# Editing a minibinder against a Mucilaginibacter dehydratase

The starting design is a helical, 65-residue minibinder that rests against 3-hydroxyacyl-ACP dehydratase from Mucilaginibacter. All structures and outcomes here are computed, and none has been checked by experiment.

Target: MPVNNNDLFHVLRIDKLDGMIVAKLGIDRDSEILKGHFPGHPVVPGACMLQVVKDVLEDSLGTTLRLKKADHLKFMSLVDPTERETVQLEIVYRDAGQEETFVTAKVSADENICFKLQCTFVKI

Starting binder: MTPKEYFEKEFGGDIEKIKKYYEKYYKKFGIDFDEIEKALIEENPEENLEKLFEKLMEFMFGVPQ

The two are predicted to dock like this:
């Protein structure tokens, strides 16, 4: 199942527990995003990793979110789409008054954390 | 050519070029370039423009410095 507004990833498996989402994402190697990032050297853009966290969380909560602030947005290693077909996404979230949702997320490849995020979304 | 060398060659530290690139490829995303720029600045309020450019490169490539 493709993730909304993100042609690079599709959900292969998703598990939801109270305040936690774990998903296995497939990488679409034919994505137009990879053709633009970058000719001769395809990489998974950091923007796609942030977007997939937002998309998966929105789908899971049934709401639309807006990024209010990012406390941590860290890229630990490059994701080479020619070397791997999947990554794992983990989202831990909790609602905090005033329609805010606090989120801690990570994207991993083979137990290596590639992307870490700590942020606040606002429901809109 | 490394992703860093490519990024510097294509954009040369010109934030407006990076913004146009973001909007060209990511206009379907629910996160605007201005929101990203604001979030990166607020994460590191003492950062100068050169450091913002480096963080944008990391964000665009998903590559650590």
């Amino acid at each position: 199942m493709p993730v909304n507004n993100n042609d690079l990833f599709h959900v292969l498996r998703i598990d939801k527990l109270d305040g936690m989402i774990v998903a296995k994402l497939g990488i679409d190697r034919d994505s137009e995003i990879l053709k633009g990032h970058f000719p001769g050297h395809p990489v998974v853009p950091g923007a796609c990793m942030l977007q997939v966290v937002k998309d998966v969380l929105e789908d899971s909560l049934g709401t639309t979110l807006r990024l209010k602030k990012a406390d941590h947005l860290k890229f630990m290693s490059l994701v080479d789409p020619t070397e791997r077909e999947t990554v794992q996404l983990e989202i831990v979230y909790r609602d905090a008054g005033q329609e805010e949702t606090f989120v801690t997320a990570k994207v991993s490849a083979d137990e290596n954390i590639c992307f870490k995020l700590q942020c606040t979304f606002v429901k809109i | 050519m490394t992703p860093k060398e490519y990024f510097e060659k294509e954009f040369g530290g010109d934030i407006e070029k990076i913004k146009k690139y973001y909007e060209k490829y990511y206009k379907k995303f629910g996160i605007d370039f201005d929101e990203i720029e604001k979030a990166l600045i607020e994460e590191n309020p003492e950062e100068n423009l050169e450091k913002l450019f480096e963080k944008l490169m990391e964000f665009m490539f998903g590559v650590p410095q």

On the binder's second helix, Tyr21 and Tyr26 hydrogen-bond to target His37, while Phe29 lies against target Ile33, Ala47, Cys48 and Gln51. On the fourth helix, Phe59 forms backbone hydrogen bonds with target Gly46 and Ala47, and its ring meets target Leu50, Leu73 and Phe75. Binder Tyr6 and Phe61 both touch target Phe38.

Each step edits the incumbent, the best binder so far, and is compared with it.

## Tyrosine 26 to lysine, isoleucine 31 to threonine, phenylalanine 59 to tyrosine, phenylalanine 61 to methionine

Carrying these edits, the binder is predicted to interact more weakly than the incumbent. It finds no reliable placement, so new contacts cannot be read. All four original side chains lay against the target, and three become more polar, plausibly a poor match for this largely nonpolar surface.

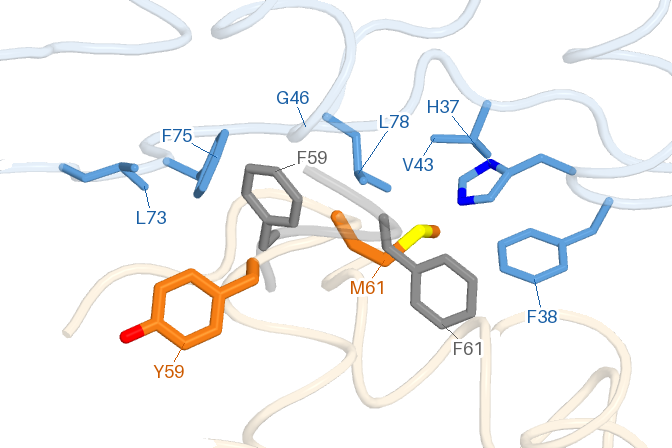
Phenylalanine 59 to tyrosine and phenylalanine 61 to methionine near target Phe38, Leu73 and Phe75, with old side chains gray, new ones orange and target residues blue. Throughout, dashed lines are the polar contacts of just the one model drawn; the text counts only contacts that most of the models share.

## Methionine 1 to leucine, tyrosine 26 to histidine, glutamate 35 to glutamine

When these edits are modeled, the complex is destabilized, and its geometry is again uncertain. Binder Met1 and Glu35 contributed little contact, whereas Tyr26 covered target His37, Pro45 and Ala47. The smaller, more polar histidine is therefore the likeliest cause, though it is not isolated.

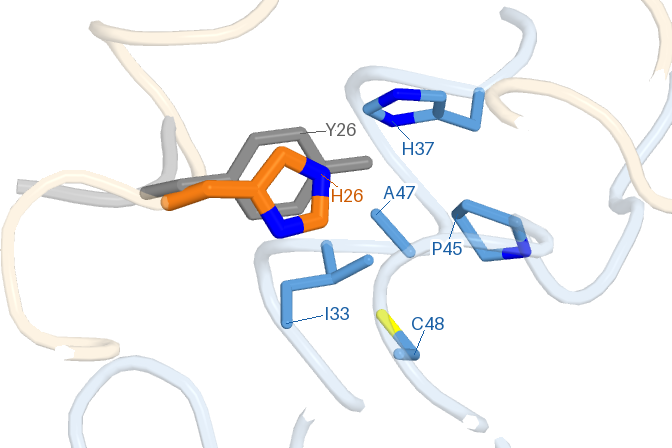
Tyrosine 26 to histidine near target His37, Pro45 and Ala47.

## Glutamate 35 to aspartate, glutamate 42 to proline, methionine 60 to isoleucine

If these edits are made, the binder is expected to bind better, and all three are kept. On the third helix, Asp35 forms a salt bridge with target Arg66, which glutamate only grazed. The backbone of binder Ile60 gains a hydrogen bond to target His37, while Pro42 makes no lasting contact. Either new polar link could contribute.

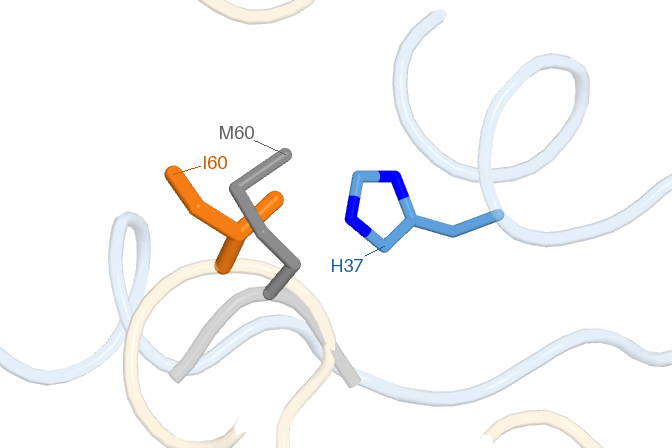
Methionine 60 to isoleucine beside target His37.

## Tyrosine 25 to histidine, aspartate 35 to lysine, proline 64 to arginine

Predicted affinity falls sharply, and no dependable arrangement emerges. Lysine puts a positive charge where aspartate paired with target Arg66, suggesting repulsion. The edits also remove the tyrosine resting on target Gly36 and the proline against target Phe75, Ser77 and Leu78.

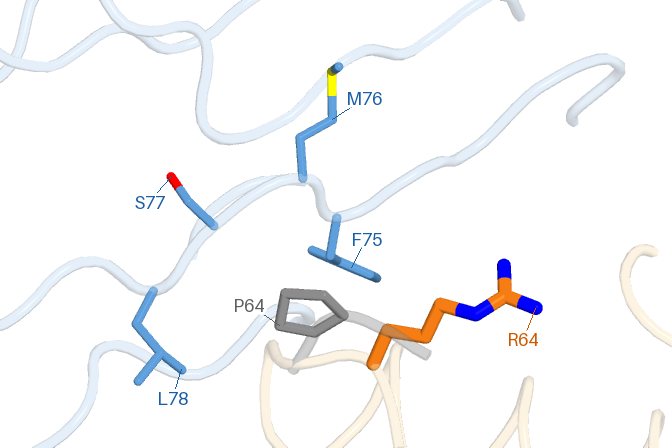
Proline 64 to arginine near target Phe75, Ser77 and Leu78.

## Phenylalanine 29 to tyrosine, aspartate 35 to glutamate, isoleucine 36 to tyrosine, phenylalanine 59 to leucine

With these edits, the modeled interaction is stronger, and this design becomes the incumbent. Where isoleucine hardly reached the target, Tyr36 lies against target Leu50, Gln51 and Leu67 and hydrogen-bonds to Gln51. The restored Glu35 pairs with target Lys54 and bonds to the Leu67 backbone. Binder Tyr29 shifts toward target Asn6 and Glu32, and Leu59 retains the backbone bonds to target Gly46 and Ala47. The gain belongs to the set as a whole.

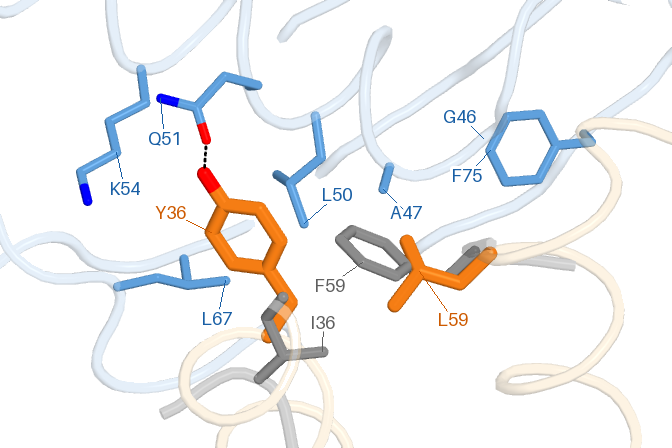
Phenylalanine 59 to leucine and isoleucine 36 to tyrosine near target Ala47, Leu50, Gln51 and Leu67.

## Tyrosine 36 to leucine

Modeling this edit destabilizes the complex. Leucine still touches target Leu50 but loses Leu67 and the hydrogen bond to Gln51, and binder Glu35 loses its salt bridge. This single edit supports the value of tyrosine here, probably for both its reach and its hydroxyl.

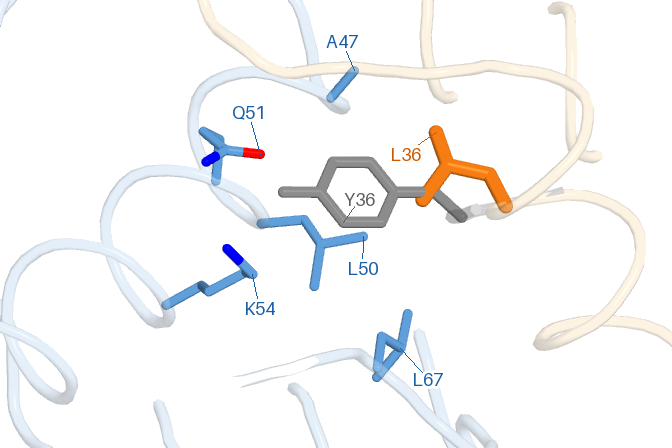
Tyrosine 36 to leucine near target Leu50, Gln51 and Leu67.

## Tyrosine 6 to isoleucine, glutamate 58 to methionine, leucine 59 to phenylalanine, isoleucine 60 to phenylalanine

So edited, the binder is expected to bind far worse, and it cannot be placed with confidence. Binder Tyr6 had covered target Phe38 and Pro39, and the two new rings may crowd the backbone bonds at positions 59 and 60. Phe59 was tolerated earlier, however, so its size alone is an unlikely explanation.

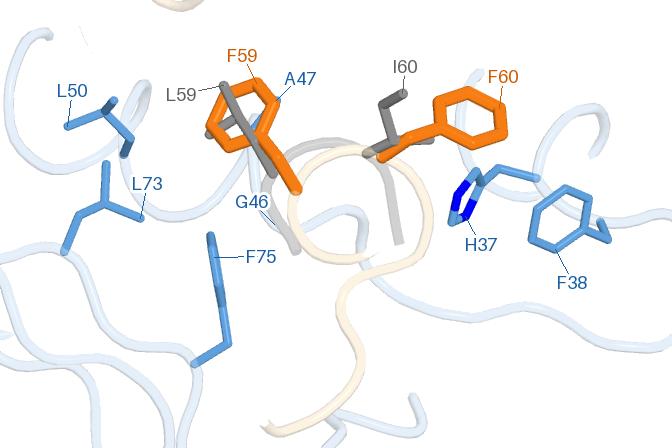
Leucine 59 and isoleucine 60, each to phenylalanine, near target His37, Gly46, Ala47 and Leu50.

## Tyrosine 26 to phenylalanine

Computed affinity increases, and the edit is carried forward. Both rings contact target Ile33, Pro45 and Ala47, so the contacts do not explain the gain. Tyr26 no longer had its original hydrogen bond to target His37, and removing an unpaired hydroxyl from nonpolar surroundings may help.

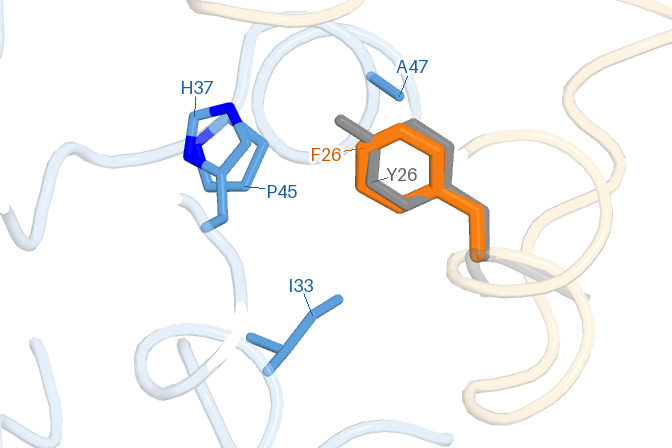
Tyrosine 26 to phenylalanine near target Ile33, His37, Pro45 and Ala47.

## Tyrosine 29 to serine, glutamate 58 to methionine, glycine 62 to phenylalanine

This binder's predicted interaction is much weaker than the incumbent's. Phe62 adds contacts with target Pro45, Met49 and Phe75, and Met58 stays against Phe75. However, Ser29 gives up target Glu32 and Ile33, and binder Tyr25 loses its bonds to the backbone of target Ile33 and Gly36. The added bulk apparently fails to offset a loosened second helix.

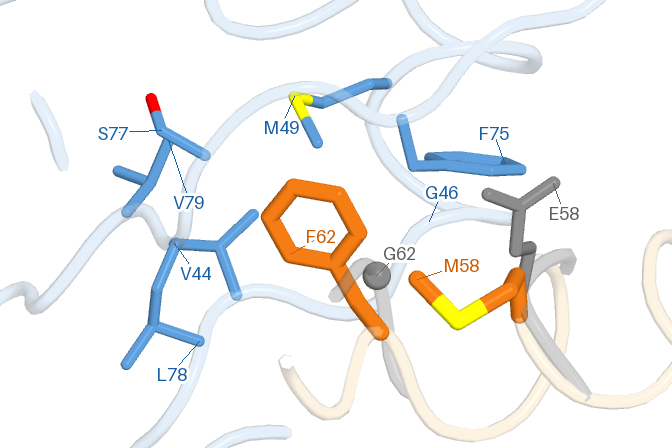
Glycine 62 to phenylalanine and glutamate 58 to methionine near target Met49, Phe75 and Leu78.

## Phenylalanine 61 to tyrosine

When this edit is modeled, the complex becomes less stable. Either ring rests on target Phe38, leaving the contacts uninformative. The hydroxyl gains no hydrogen bond to the target and may be costly to bury.

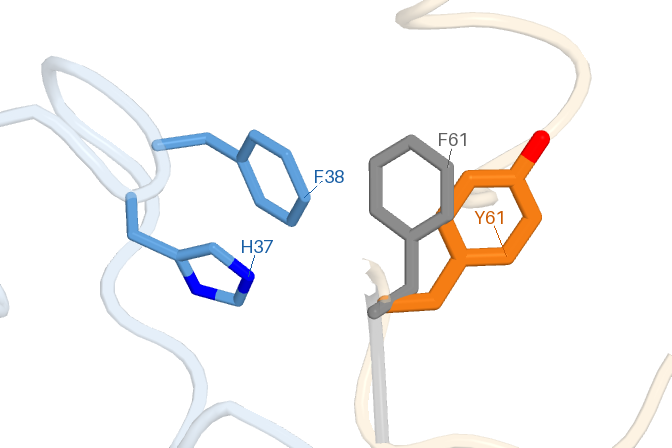
Phenylalanine 61 to tyrosine beside target His37 and Phe38.

## Tyrosine 29 to serine, tyrosine 36 to isoleucine, leucine 59 to phenylalanine

If these edits are made, binding is predicted to be far worse. Phe59 reaches target Leu50 and Leu73, but Ile36 loses the bond to target Gln51 and most of its packing. Ser29 again leaves target Glu32 and Ile33, and binder Tyr25 again loses its bonds to the target backbone. Removing two interface tyrosines probably outweighs the added ring.

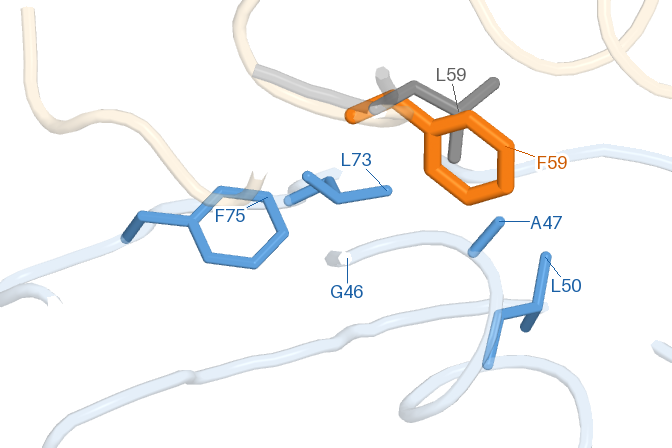
Leucine 59 to phenylalanine near target Ala47, Leu50 and Leu73.

## Tyrosine 22 to phenylalanine, leucine 40 to valine, glycine 62 to histidine

Modeled affinity decreases greatly. Without its hydroxyl, Phe22 cannot bond to the backbone of target Gly36, and the shorter Val40 only brushes target Leu73. His62 gains a bond to the backbone of target Val44 and contacts with Pro45, Met49 and Phe75. Both large residues tried at position 62 accompany large losses, although neither is tested alone.

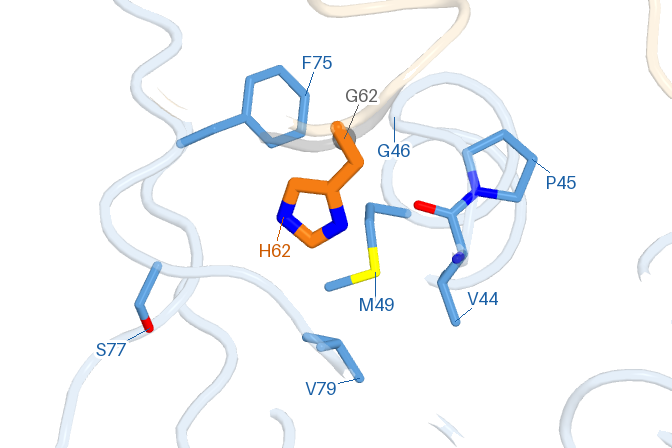
Glycine 62 to histidine near target Val44, Pro45, Met49 and Phe75.

## Aspartate 32 to serine, tyrosine 36 to glutamine, leucine 40 to alanine

Carrying these edits, the binder forms a much weaker predicted interaction. The Ser32 backbone bonds to target Gln51, and Gln36 bonds to the backbone of target Ala47. Yet Gln36 loses target Gln51, Lys54 and Leu67, and Ala40 loses target Leu73. New hydrogen bonds seem a poor substitute for the third helix's packing.

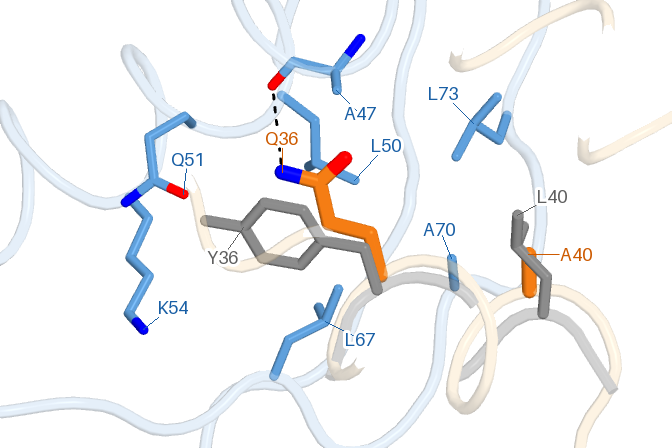
Tyrosine 36 to glutamine and leucine 40 to alanine near target Leu50, Gln51, Leu67 and Leu73.

## Tyrosine 29 to phenylalanine, isoleucine 31 to leucine, phenylalanine 61 to tyrosine

The modeled complex is destabilized. Phe29 and Leu31 keep their predecessors' contacts and add target Asn6 and Ala47, respectively, while Tyr61 only skims target Phe38. Tyr61 was unfavorable alone and may account for the decline.

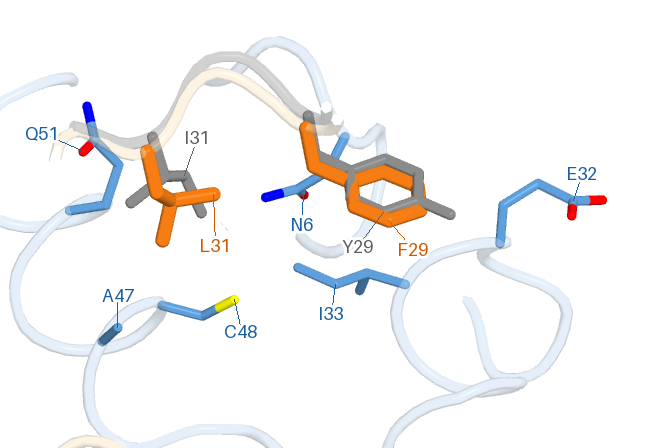
Isoleucine 31 to leucine and tyrosine 29 to phenylalanine near target Glu32, Ile33, Cys48 and Gln51.

## Isoleucine 18 to alanine, lysine 51 to glutamate, leucine 52 to arginine

With these edits, the binder is expected to bind better, and all three are retained. None of these positions, on the second and fourth helices, holds contact with the target before or after. Elsewhere, binder Pro3 gains target Leu78, Tyr22 gains target Phe38, and Tyr25 bonds to the backbone of target Glu32. The benefit is presumably indirect, perhaps through how the helices settle.

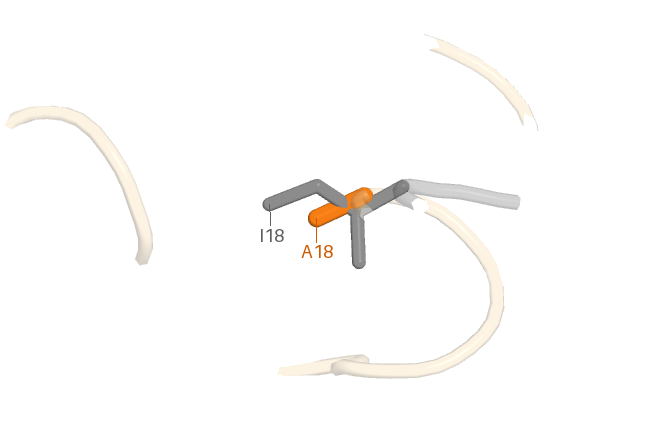
Isoleucine 18 to alanine, with no target residue close enough to draw.

## Aspartate 34 to glutamate, glutamate 47 to leucine, leucine 49 to proline

Predicted affinity is roughly maintained, and the incumbent stays. These positions make no persistent contact with the target in either design, consistent with their tolerance of change.

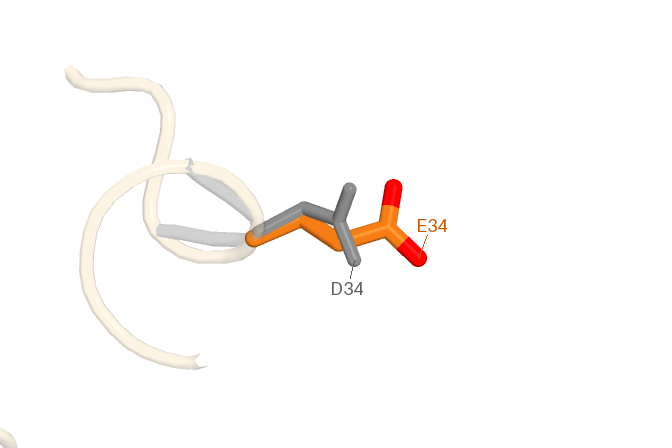
Aspartate 34 to glutamate, with no target residue in range.

## Isoleucine 31 to valine, aspartate 34 to glutamate, leucine 49 to proline

This binder's computed interaction about matches the incumbent's, and the edits are not kept. Val31 trades target Cys48 and Gln51 for Ala47, while Glu34 and Pro49 stay out of contact. Binder Asp32 gains links to target Gln51 and Lys54, but Phe26 loses target His37 and Tyr29 loses target Asn6. These shifts may cancel.

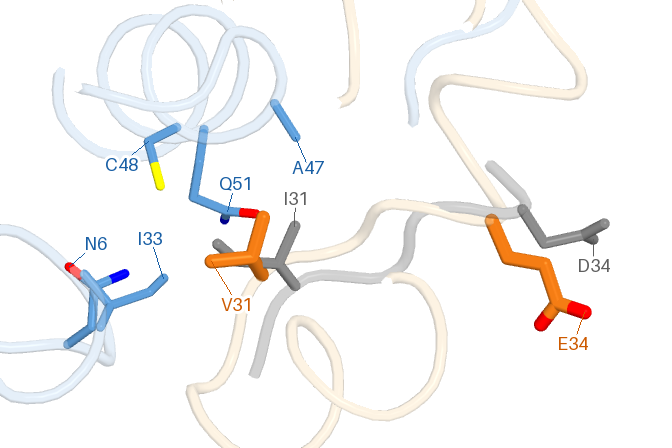
Isoleucine 31 to valine and aspartate 34 to glutamate, with target Ala47, Cys48 and Gln51.

## The final design

The best design has a confidently modeled interface and is predicted to bind far better than the start. It carries Ala18, Phe26, Tyr29, Tyr36, Pro42, Glu51, Arg52, Leu59 and Ile60, with position 35 back at glutamate.

Final binder: MTPKEYFEKEFGGDIEKAKKYYEKYFKKYGIDFDEYEKALIPENPEENLEERFEKLMELIFGVPQ

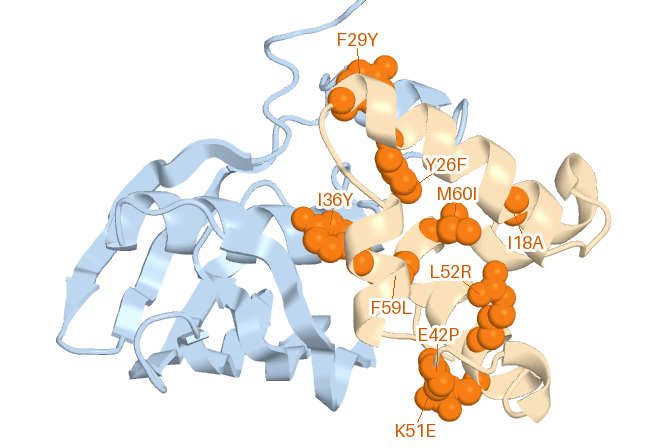
The final complex, with the target pale blue, the binder pale orange and side chains that differ from the start as orange spheres.

## What this target wants

Single edits give the firmest guidance. The predictions favor tyrosine over leucine at binder position 36, spanning target Leu50, Gln51 and Leu67. They favor phenylalanine over tyrosine at 26, against target Ile33, Pro45 and Ala47, and at 61, against target Phe38.

Combined edits suggest keeping tyrosines at binder positions 22 and 25 to bond with the target backbone around Gly36, and aromatic rings at 6 and 29. They also favor an acid at 35 facing target Lys54 and Arg66, and leucine at 40 against target Leu73. Nonpolar residues at binder positions 59 and 60 accompany backbone bonds to target Gly46, Ala47 and His37.

The predictions disfavor designs with lysine or histidine at binder position 26, serine at 29, lysine at 35, a shortened side chain at 40, or bulk in place of Gly62, though none of these is tested alone.